# Tuning a nanobody against bacterial RidA

The most distinctive residue of this site on the bacterial enamine deaminase RidA was an arginine that reached from a target loop toward the nanobody's framework. Nearby lay a helical surface with both positive and negative charges.

Target sequence: MGKKTLNPEGMPIPRGSYCQVAIAKPGRMVFIAGNTASDPEGNVVGVGDIRAQTRYTLEKLKRGVEAAGGTVQDIVSMTVFTTDARYHPAVNEVRREFLGSDFPTSTMVQIVALARPELLVEINAIAVVPESAVKDD

Starting nanobody: EVQLLESGGGLVQPGGSLRLSCAASGRISDLSALAWFRQAPGKERELVSEISKLGNTRYADSVKGRFTISRDNSKNTLYLQMNSLKPEDTAVYYCNALRELEYETVEYWGQGTLVTVSS

A model of the two together, with the target as the first chain:
């Protein structure tokens, strides 16, 4: 595992699926673009369904980190954009189950709109993949 | 409106074991997460362990390998098996439940049960 998470003294214990601080050991930094619930044909998966869209989006981030030789546990930071702040609990629940443990840092905010009206969530990520796992030699 | 009641606390020698239980007044199968927190005298409350709806678990570093969280949805009960207890584990232990709905987060707390590990 290329990261260590901690909760500094005096900071609230997170109940969402994130940590207060993530410290990465040296490794390859992997920047994963913002992803949404758009499939390769441009269709929106899970229209009207924040949980389905979140899961699909996280699967795409997983593919991104795996392409760099890592796992979702190597993701150190996420930024989450939703079209409605009331979705944030549902996003947290799906992400908790998807990641399991060792959660990344997180910013989660409501924005006015995503690229299409059917899109409810967009997530980008930064990972640090351990040198022993790097596959592009 | 989920009520939580802890039991199983008590006095134990260092190296000993205890099993805590938390009985819920409602269905726990729908809750997003269940957790144990603890608070030692003069200290901030800290997360000990959490178990998600689908069974994913996480632990504070100080208890990893010694404590095991589990749940029985049919009995609406959360458990904490505490092994290899140390004086540092002395605290009031609280049961906690979290419901993450699409539009709100609801949190429930028990009253706590005291665990004392004598040195």
């Amino acid at each position: 595992m290329g990261k260590k998470t901690l909760n500094p003294e005096g900071m609230p214990i997170p109940r969402g699926s994130y940590c207060q601080v993530a410290i990465a050991k040296p490794g390859r930094m992997v920047f994963i673009a913002g992803n949404t619930a758009s499939d390769p044909e441009g269709n929106v998966v899970g229209v009207g369904d924040i949980r389905a869209q979140t899961r699909y989006t996280l699967e795409k981030l997983k593919r991104g980190v795996e392409a760099a030789g890592g796992t979702v546990q190597d993701i150190v930071s996420m930024t989450v954009f939703t079209t409605d702040a009331r979705y944030h609990p549902a996003v947290n629940e799906v992400r908790r189950e998807f990641l399991g443990s060792d959660f990344p840092t997180s910013t989660m905010v409501q924005i006015v709109a995503l690229a299409r009206p059917e899109l409810l969530v967009e997530i980008n990520a930064i990972a640090v993949v351990p040198e022993s796992a790097v596959k592009d030699d | 409106e989920v009520q939580l009641l802890e039991s199983g606390g008590g006095l134990v020698q260092p190296g000993g074991s205890l099993r805590l239980s938390c009985a819920a007044s409602g269905r726990i199968s729908d809750l997003s997460a269940l957790a144990w927190f603890r608070q030692a005298p003069g200290k901030e409350r800290e997360l000990v362990s959490e178990i998600s709806k689908l069974g994913n678990t996480r632990y504070a570093d100080s208890v990893k390998g010694r404590f095991t969280i589990s749940r029985d949805n049919s009995k609406n009960t959360l458990y904490l098996q505490m092994n290899s207890l140390k004086p540092e584990d002395t605290a009031v232990y609280y049961c906690n439940a979290l419901r993450e709905l699409e539009y709100e987060t609801v949190e429930y707390w028990g009253q706590g049960t005291l665990v004392t590990v004598s040195s």

All structures and outcomes here came from computation, and none from experiment. Numbering is sequential along each chain and follows no antibody scheme. Each variant was compared with the parent sequence, meaning the best design up to that point.

## 1. S52E and N56H

Introducing S52E and N56H gave looser predicted binding. In the parent's CDR2, Ser52 and Asn56 both hydrogen-bonded to target Glu97, while resting against target Arg96 and Gly100, respectively. The variant could not be placed reliably on the target, and the loss could not be assigned to either replacement alone.

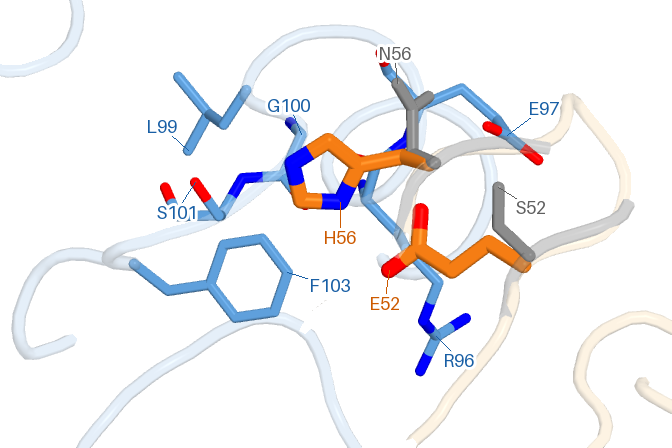
S52E and N56H overlaid on the parent's pose near target Arg96, Glu97 and Gly100, with old side chains gray, new ones orange and target residues blue. Here and below, any dashes link polar atoms that lie close in one sampled model; the text follows the consensus of the predictions, so the two can differ.

## 2. V106I

Per the model, binding after V106I moved neither up nor down. Neither valine nor isoleucine kept a steady target contact at this CDR3 position, so the extra methylene probably had nothing to engage. Val106 stayed.

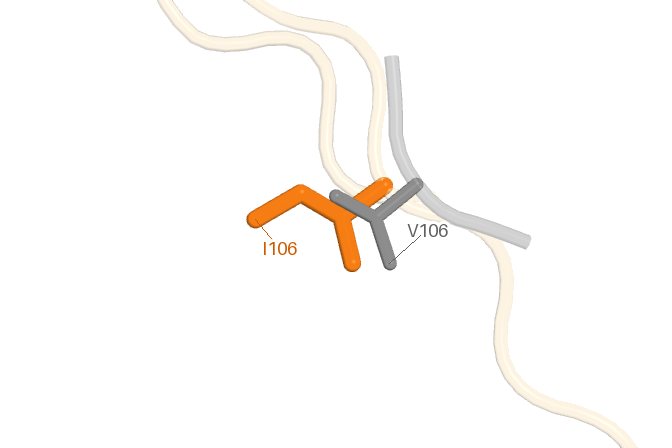
V106I, with no target residue close enough to draw.

## 3. S32R

Predicted binding after S32R was worse than the parent's. Ser32 in CDR1 had nestled against target Glu93 and hydrogen-bonded to it. Arginine offered a complementary charge, but the variant found no dependable pose, perhaps for lack of room.

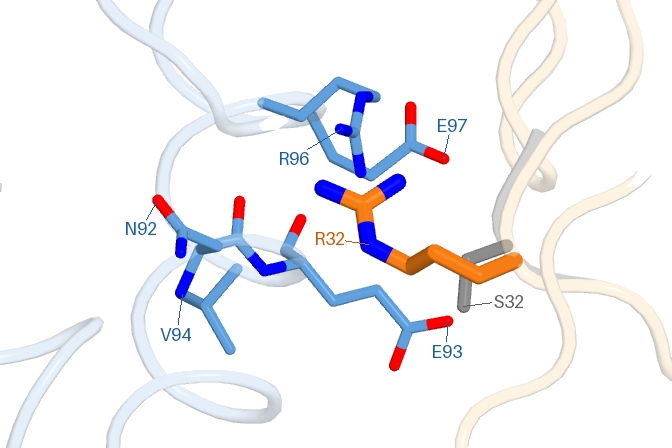
S32R overlaid on the parent's pose near target Glu93, Arg96 and Glu97.

## 4. S52D and L101V

With S52D and L101V, modelled binding loosened. Ser52 had bonded to target Glu97, whereas Leu101 in CDR3 only grazed target Arg51, Pro89 and Ala90. The new pose was uncertain. Repulsion between aspartate and Glu97 was plausible, though this pair did not isolate it.

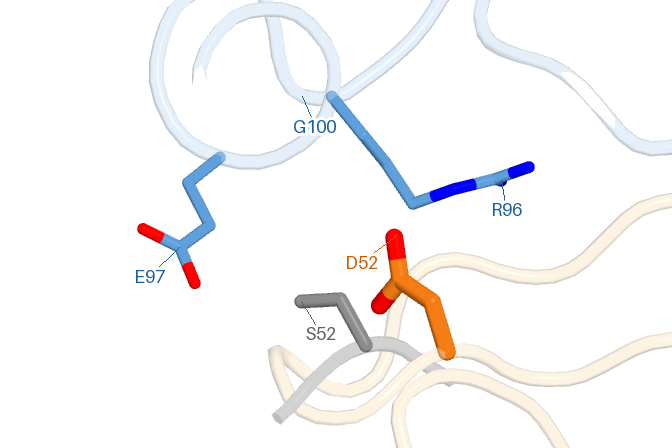
S52D beside target Arg96, Glu97 and Gly100.

## 5. N56S

N56S moved computed binding downward and left the binding mode unclear. Serine can form hydrogen bonds, but it may have been too short to reach target Glu97 and Gly100 as asparagine had.

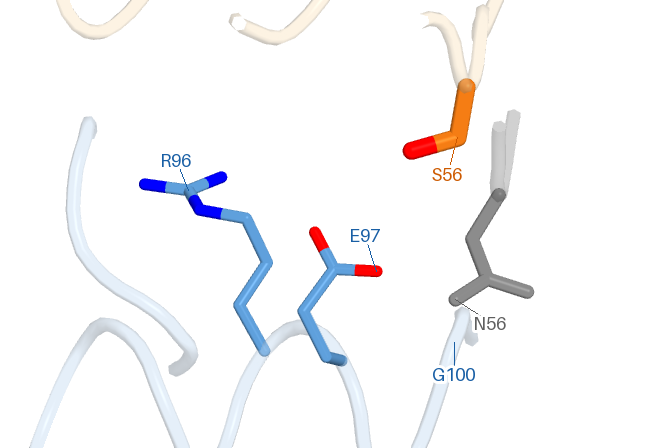
N56S beside target Arg96, Glu97 and Gly100.

## 6. S32T

Expected binding after S32T fell below the parent's. Threonine kept a hydroxyl for target Glu93, yet no trustworthy pose emerged. Its added methyl group may have crowded a snug contact.

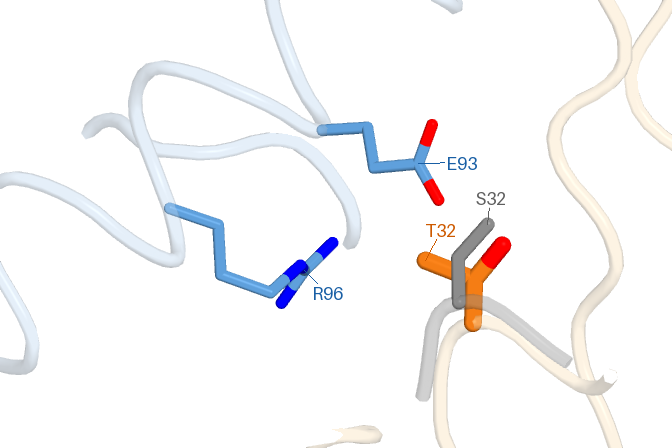
S32T beside target Glu93 and Arg96.

## 7. K53D

Introducing K53D loosened predicted binding. Lys53 in CDR2 had formed a salt bridge with target Glu93 and a backbone hydrogen bond to target Glu97. The variant's placement was unresolved, but reversing the charge probably turned attraction into repulsion.

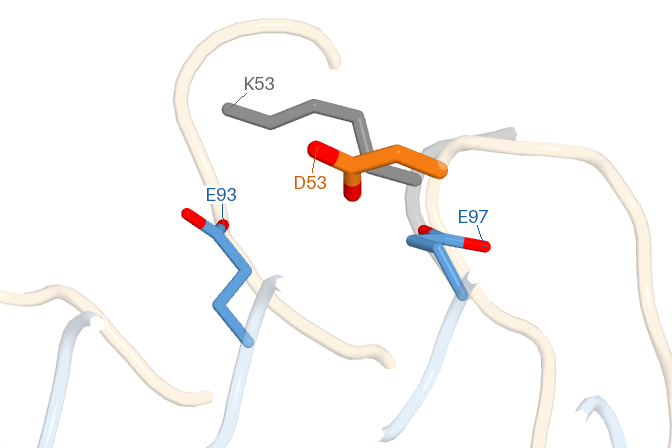
K53D overlaid on the parent's pose near target Glu93 and Glu97.

## 8. S52R

Per the model, binding went down after S52R, and no clear pose remained. Serine had fitted against target Arg96 while bonding to Glu97. Arginine probably brought too much bulk, along with a positive charge beside Arg96.

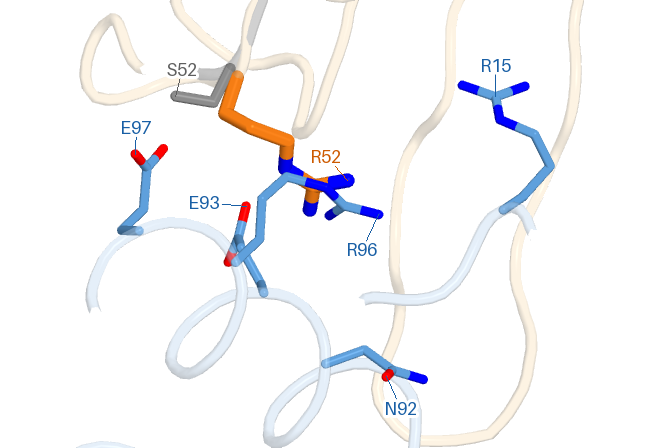
S52R overlaid on the parent's pose near target Arg15, Glu93, Arg96 and Glu97.

## 9. S52E

Computed binding with S52E alone was worse than the parent's, so this replacement did not need N56H to do harm. The geometry was uncertain, but glutamate could not donate serine's hydrogen bond to target Glu97. With both charges disfavored, the position appeared to need something small and neutral.

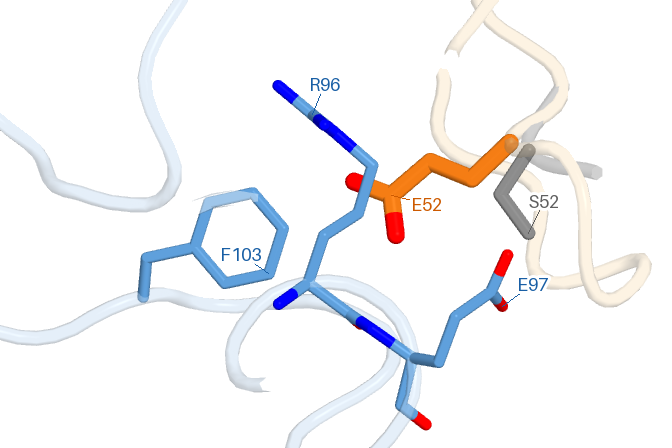
S52E overlaid on the parent's pose near target Arg96, Glu97 and Phe103.

## 10. S32D and L101R

Combining S32D and L101R gave looser predicted binding and no settled pose. Aspartate put a negative charge where serine had bonded to target Glu93, and arginine put a positive one where leucine had brushed target Arg51. Either or both could have been responsible.

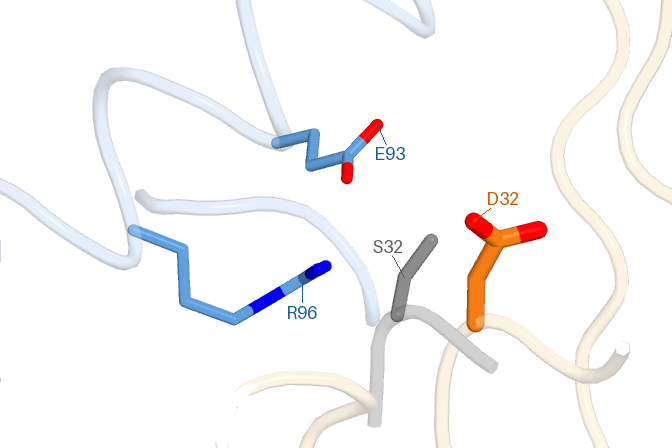
S32D beside target Glu93 and Arg96.

## 11. T105I

Modelled binding moved downward after T105I. Thr105 in CDR3 had only skimmed target Pro89, and the variant could not be positioned with confidence. So faint a contact did not readily explain the loss.

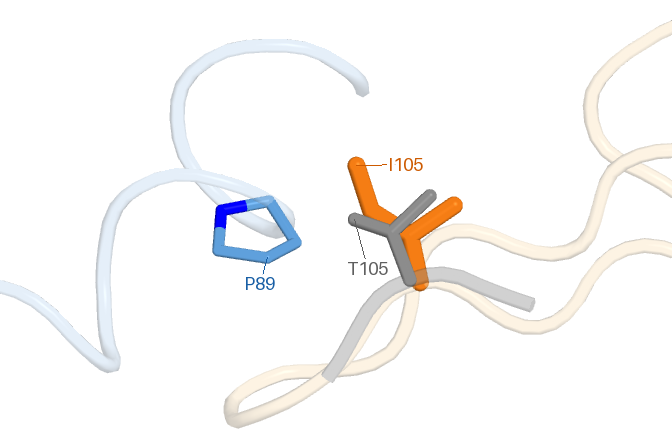
T105I beside target Pro89.

## 12. E102F

Predicted binding after E102F was poorer than the parent's, with an ill-defined pose. Glu102 in CDR3 had leaned on target Ile50. Phenylalanine can suit such a hydrophobic neighbor, but glutamate's charge may have mattered near target Arg51 and Arg86.

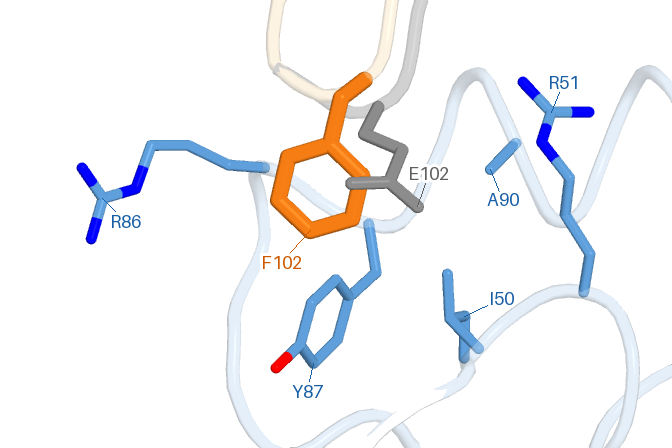
E102F beside target Ile50, Arg51, Arg86 and Tyr87.

## 13. N56A

Introducing N56A weakened expected binding. No reliable complex emerged, but alanine lacks the amide that had bonded to target Glu97. Together with N56S, this suggested that asparagine's reach and polarity were useful here.

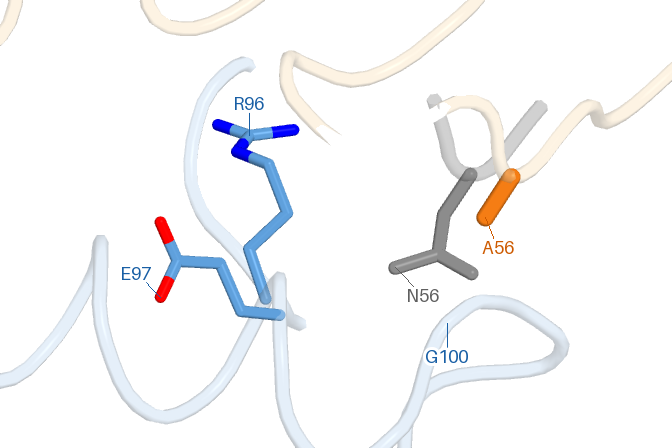
N56A beside target Arg96, Glu97 and Gly100.

## 14. N56T and E102K

Per the model, N56T with E102K lowered binding and left the pose in doubt. Threonine removed the amide facing target Glu97, while lysine reversed the charge beside target Ile50 and its neighboring arginines. Their effects could not be separated.

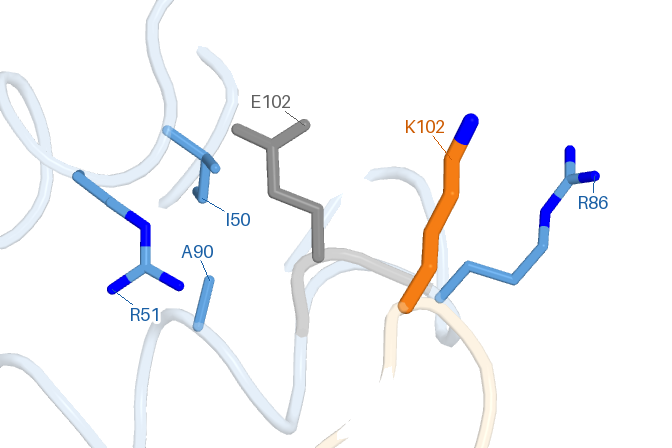
E102K beside target Ile50, Arg51 and Arg86.

## 15. N56D and E100S

Computed binding after N56D and E100S was worse than the parent's, with no convincing placement. Glu100 in CDR3 had formed a salt bridge with target Arg96 and lain along Pro89, Asn92 and Glu93, despite the last one's like charge. Serine probably could not span that surface, and Asp56 risked repelling target Glu97, so either could have contributed. The starting design remained the parent sequence.

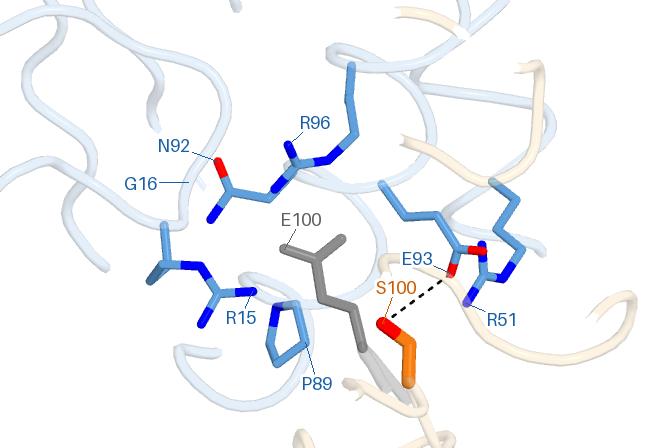
E100S beside target Pro89, Asn92, Glu93 and Arg96.

## 16. N96D and T105S

Introducing N96D and T105S gave tighter predicted binding. The binder's Asn96 in CDR3 had hydrogen-bonded to target Arg15, and the similarly sized aspartate turned this into a salt bridge. Ser105 settled against target Pro89, which threonine had only skimmed.

Elsewhere, binder Glu44 gained a hydrogen bond to the backbone of target Gly10, and binder Glu107 pressed against Arg15. Charge pairing and a closer fit were both plausible causes, but neither replacement was tested alone. Both were carried forward.

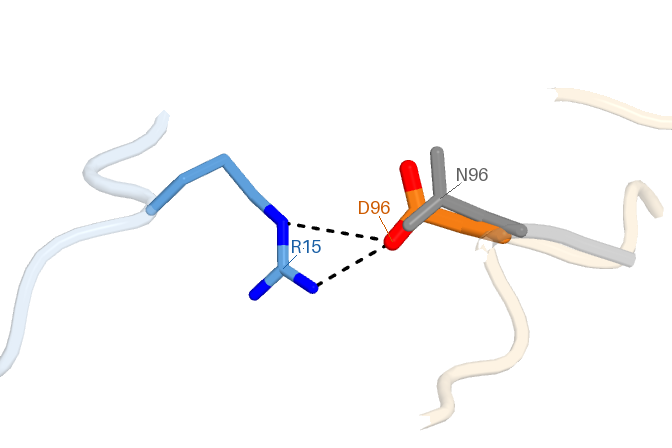
N96D beside target Arg15.

## 17. A35T

Per the model, binding after A35T moved sharply upward from the new parent sequence. Ala35 in CDR1 had hardly reached target Arg15, whereas threonine hydrogen-bonded to it. Binder Arg58 also gained contact with target Ser101.

Arginine's guanidinium group donates hydrogen bonds in several directions. The hydroxyl probably filled a vacant spot around it without adding more negative charge to binder Glu50, Asp96 and Glu107. Thr35 was kept.

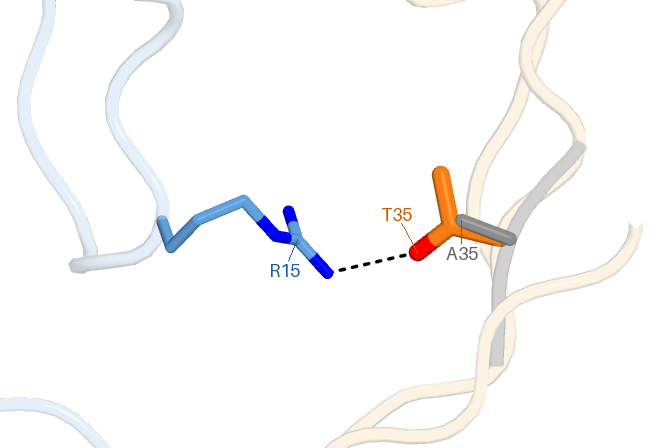
A35T beside target Arg15.

## 18. E104K

Predicted binding after E104K was better than that of the Thr35 parent. Both glutamate and lysine made only glancing contact with target Pro89 from this CDR3 position, so the contacts did not explain the gain. Easing repulsion within the acidic CDR3 was one possibility. Lys104 was kept.

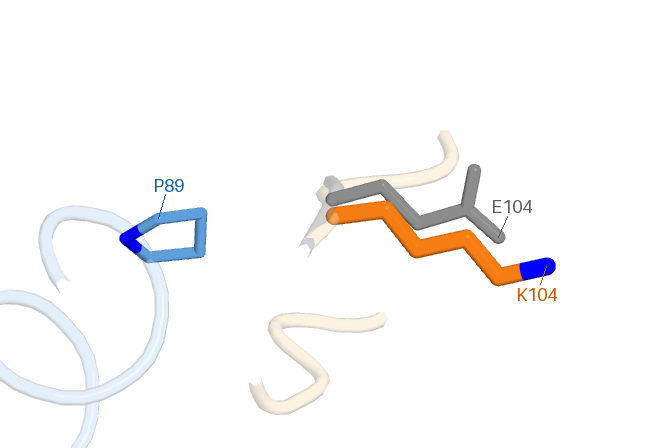
E104K beside target Pro89.

## What this target wanted from a binder

The best design carried A35T, N96D, E104K and T105S. It was predicted to bind far better than the start, with a confidently modelled interface.

Final sequence: EVQLLESGGGLVQPGGSLRLSCAASGRISDLSALTWFRQAPGKERELVSEISKLGNTRYADSVKGRFTISRDNSKNTLYLQMNSLKPEDTAVYYCDALRELEYKSVEYWGQGTLVTVSS

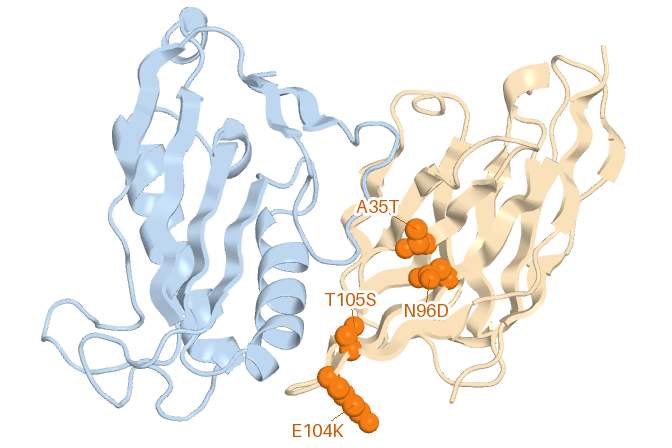
The whole final complex, with the target pale blue, the binder pale orange and the side chains changed from the start as orange spheres.

The predictions favored surrounding target Arg15 with complementary groups: carboxylates at binder positions 50, 96 and 107, a small hydroxyl-bearing residue at 35, and the aromatic ring of Phe37.

Against target Glu93 and Glu97, they favored serine at binder positions 32 and 52, lysine at 53 and asparagine at 56. Binder Glu50 and Glu100 paired with target Arg96, while Glu102 met target Ile50 and Tyr103 covered target Arg86 and Tyr87. At the binder's periphery, lysine was preferred to glutamate at 104, and serine at 105 was supported only together with Asp96.

The changes to avoid in the binder, per the model, were larger or charged residues at 32 and 52, an acid at 53, shorter side chains at 56, phenylalanine at 102 and isoleucine at 105.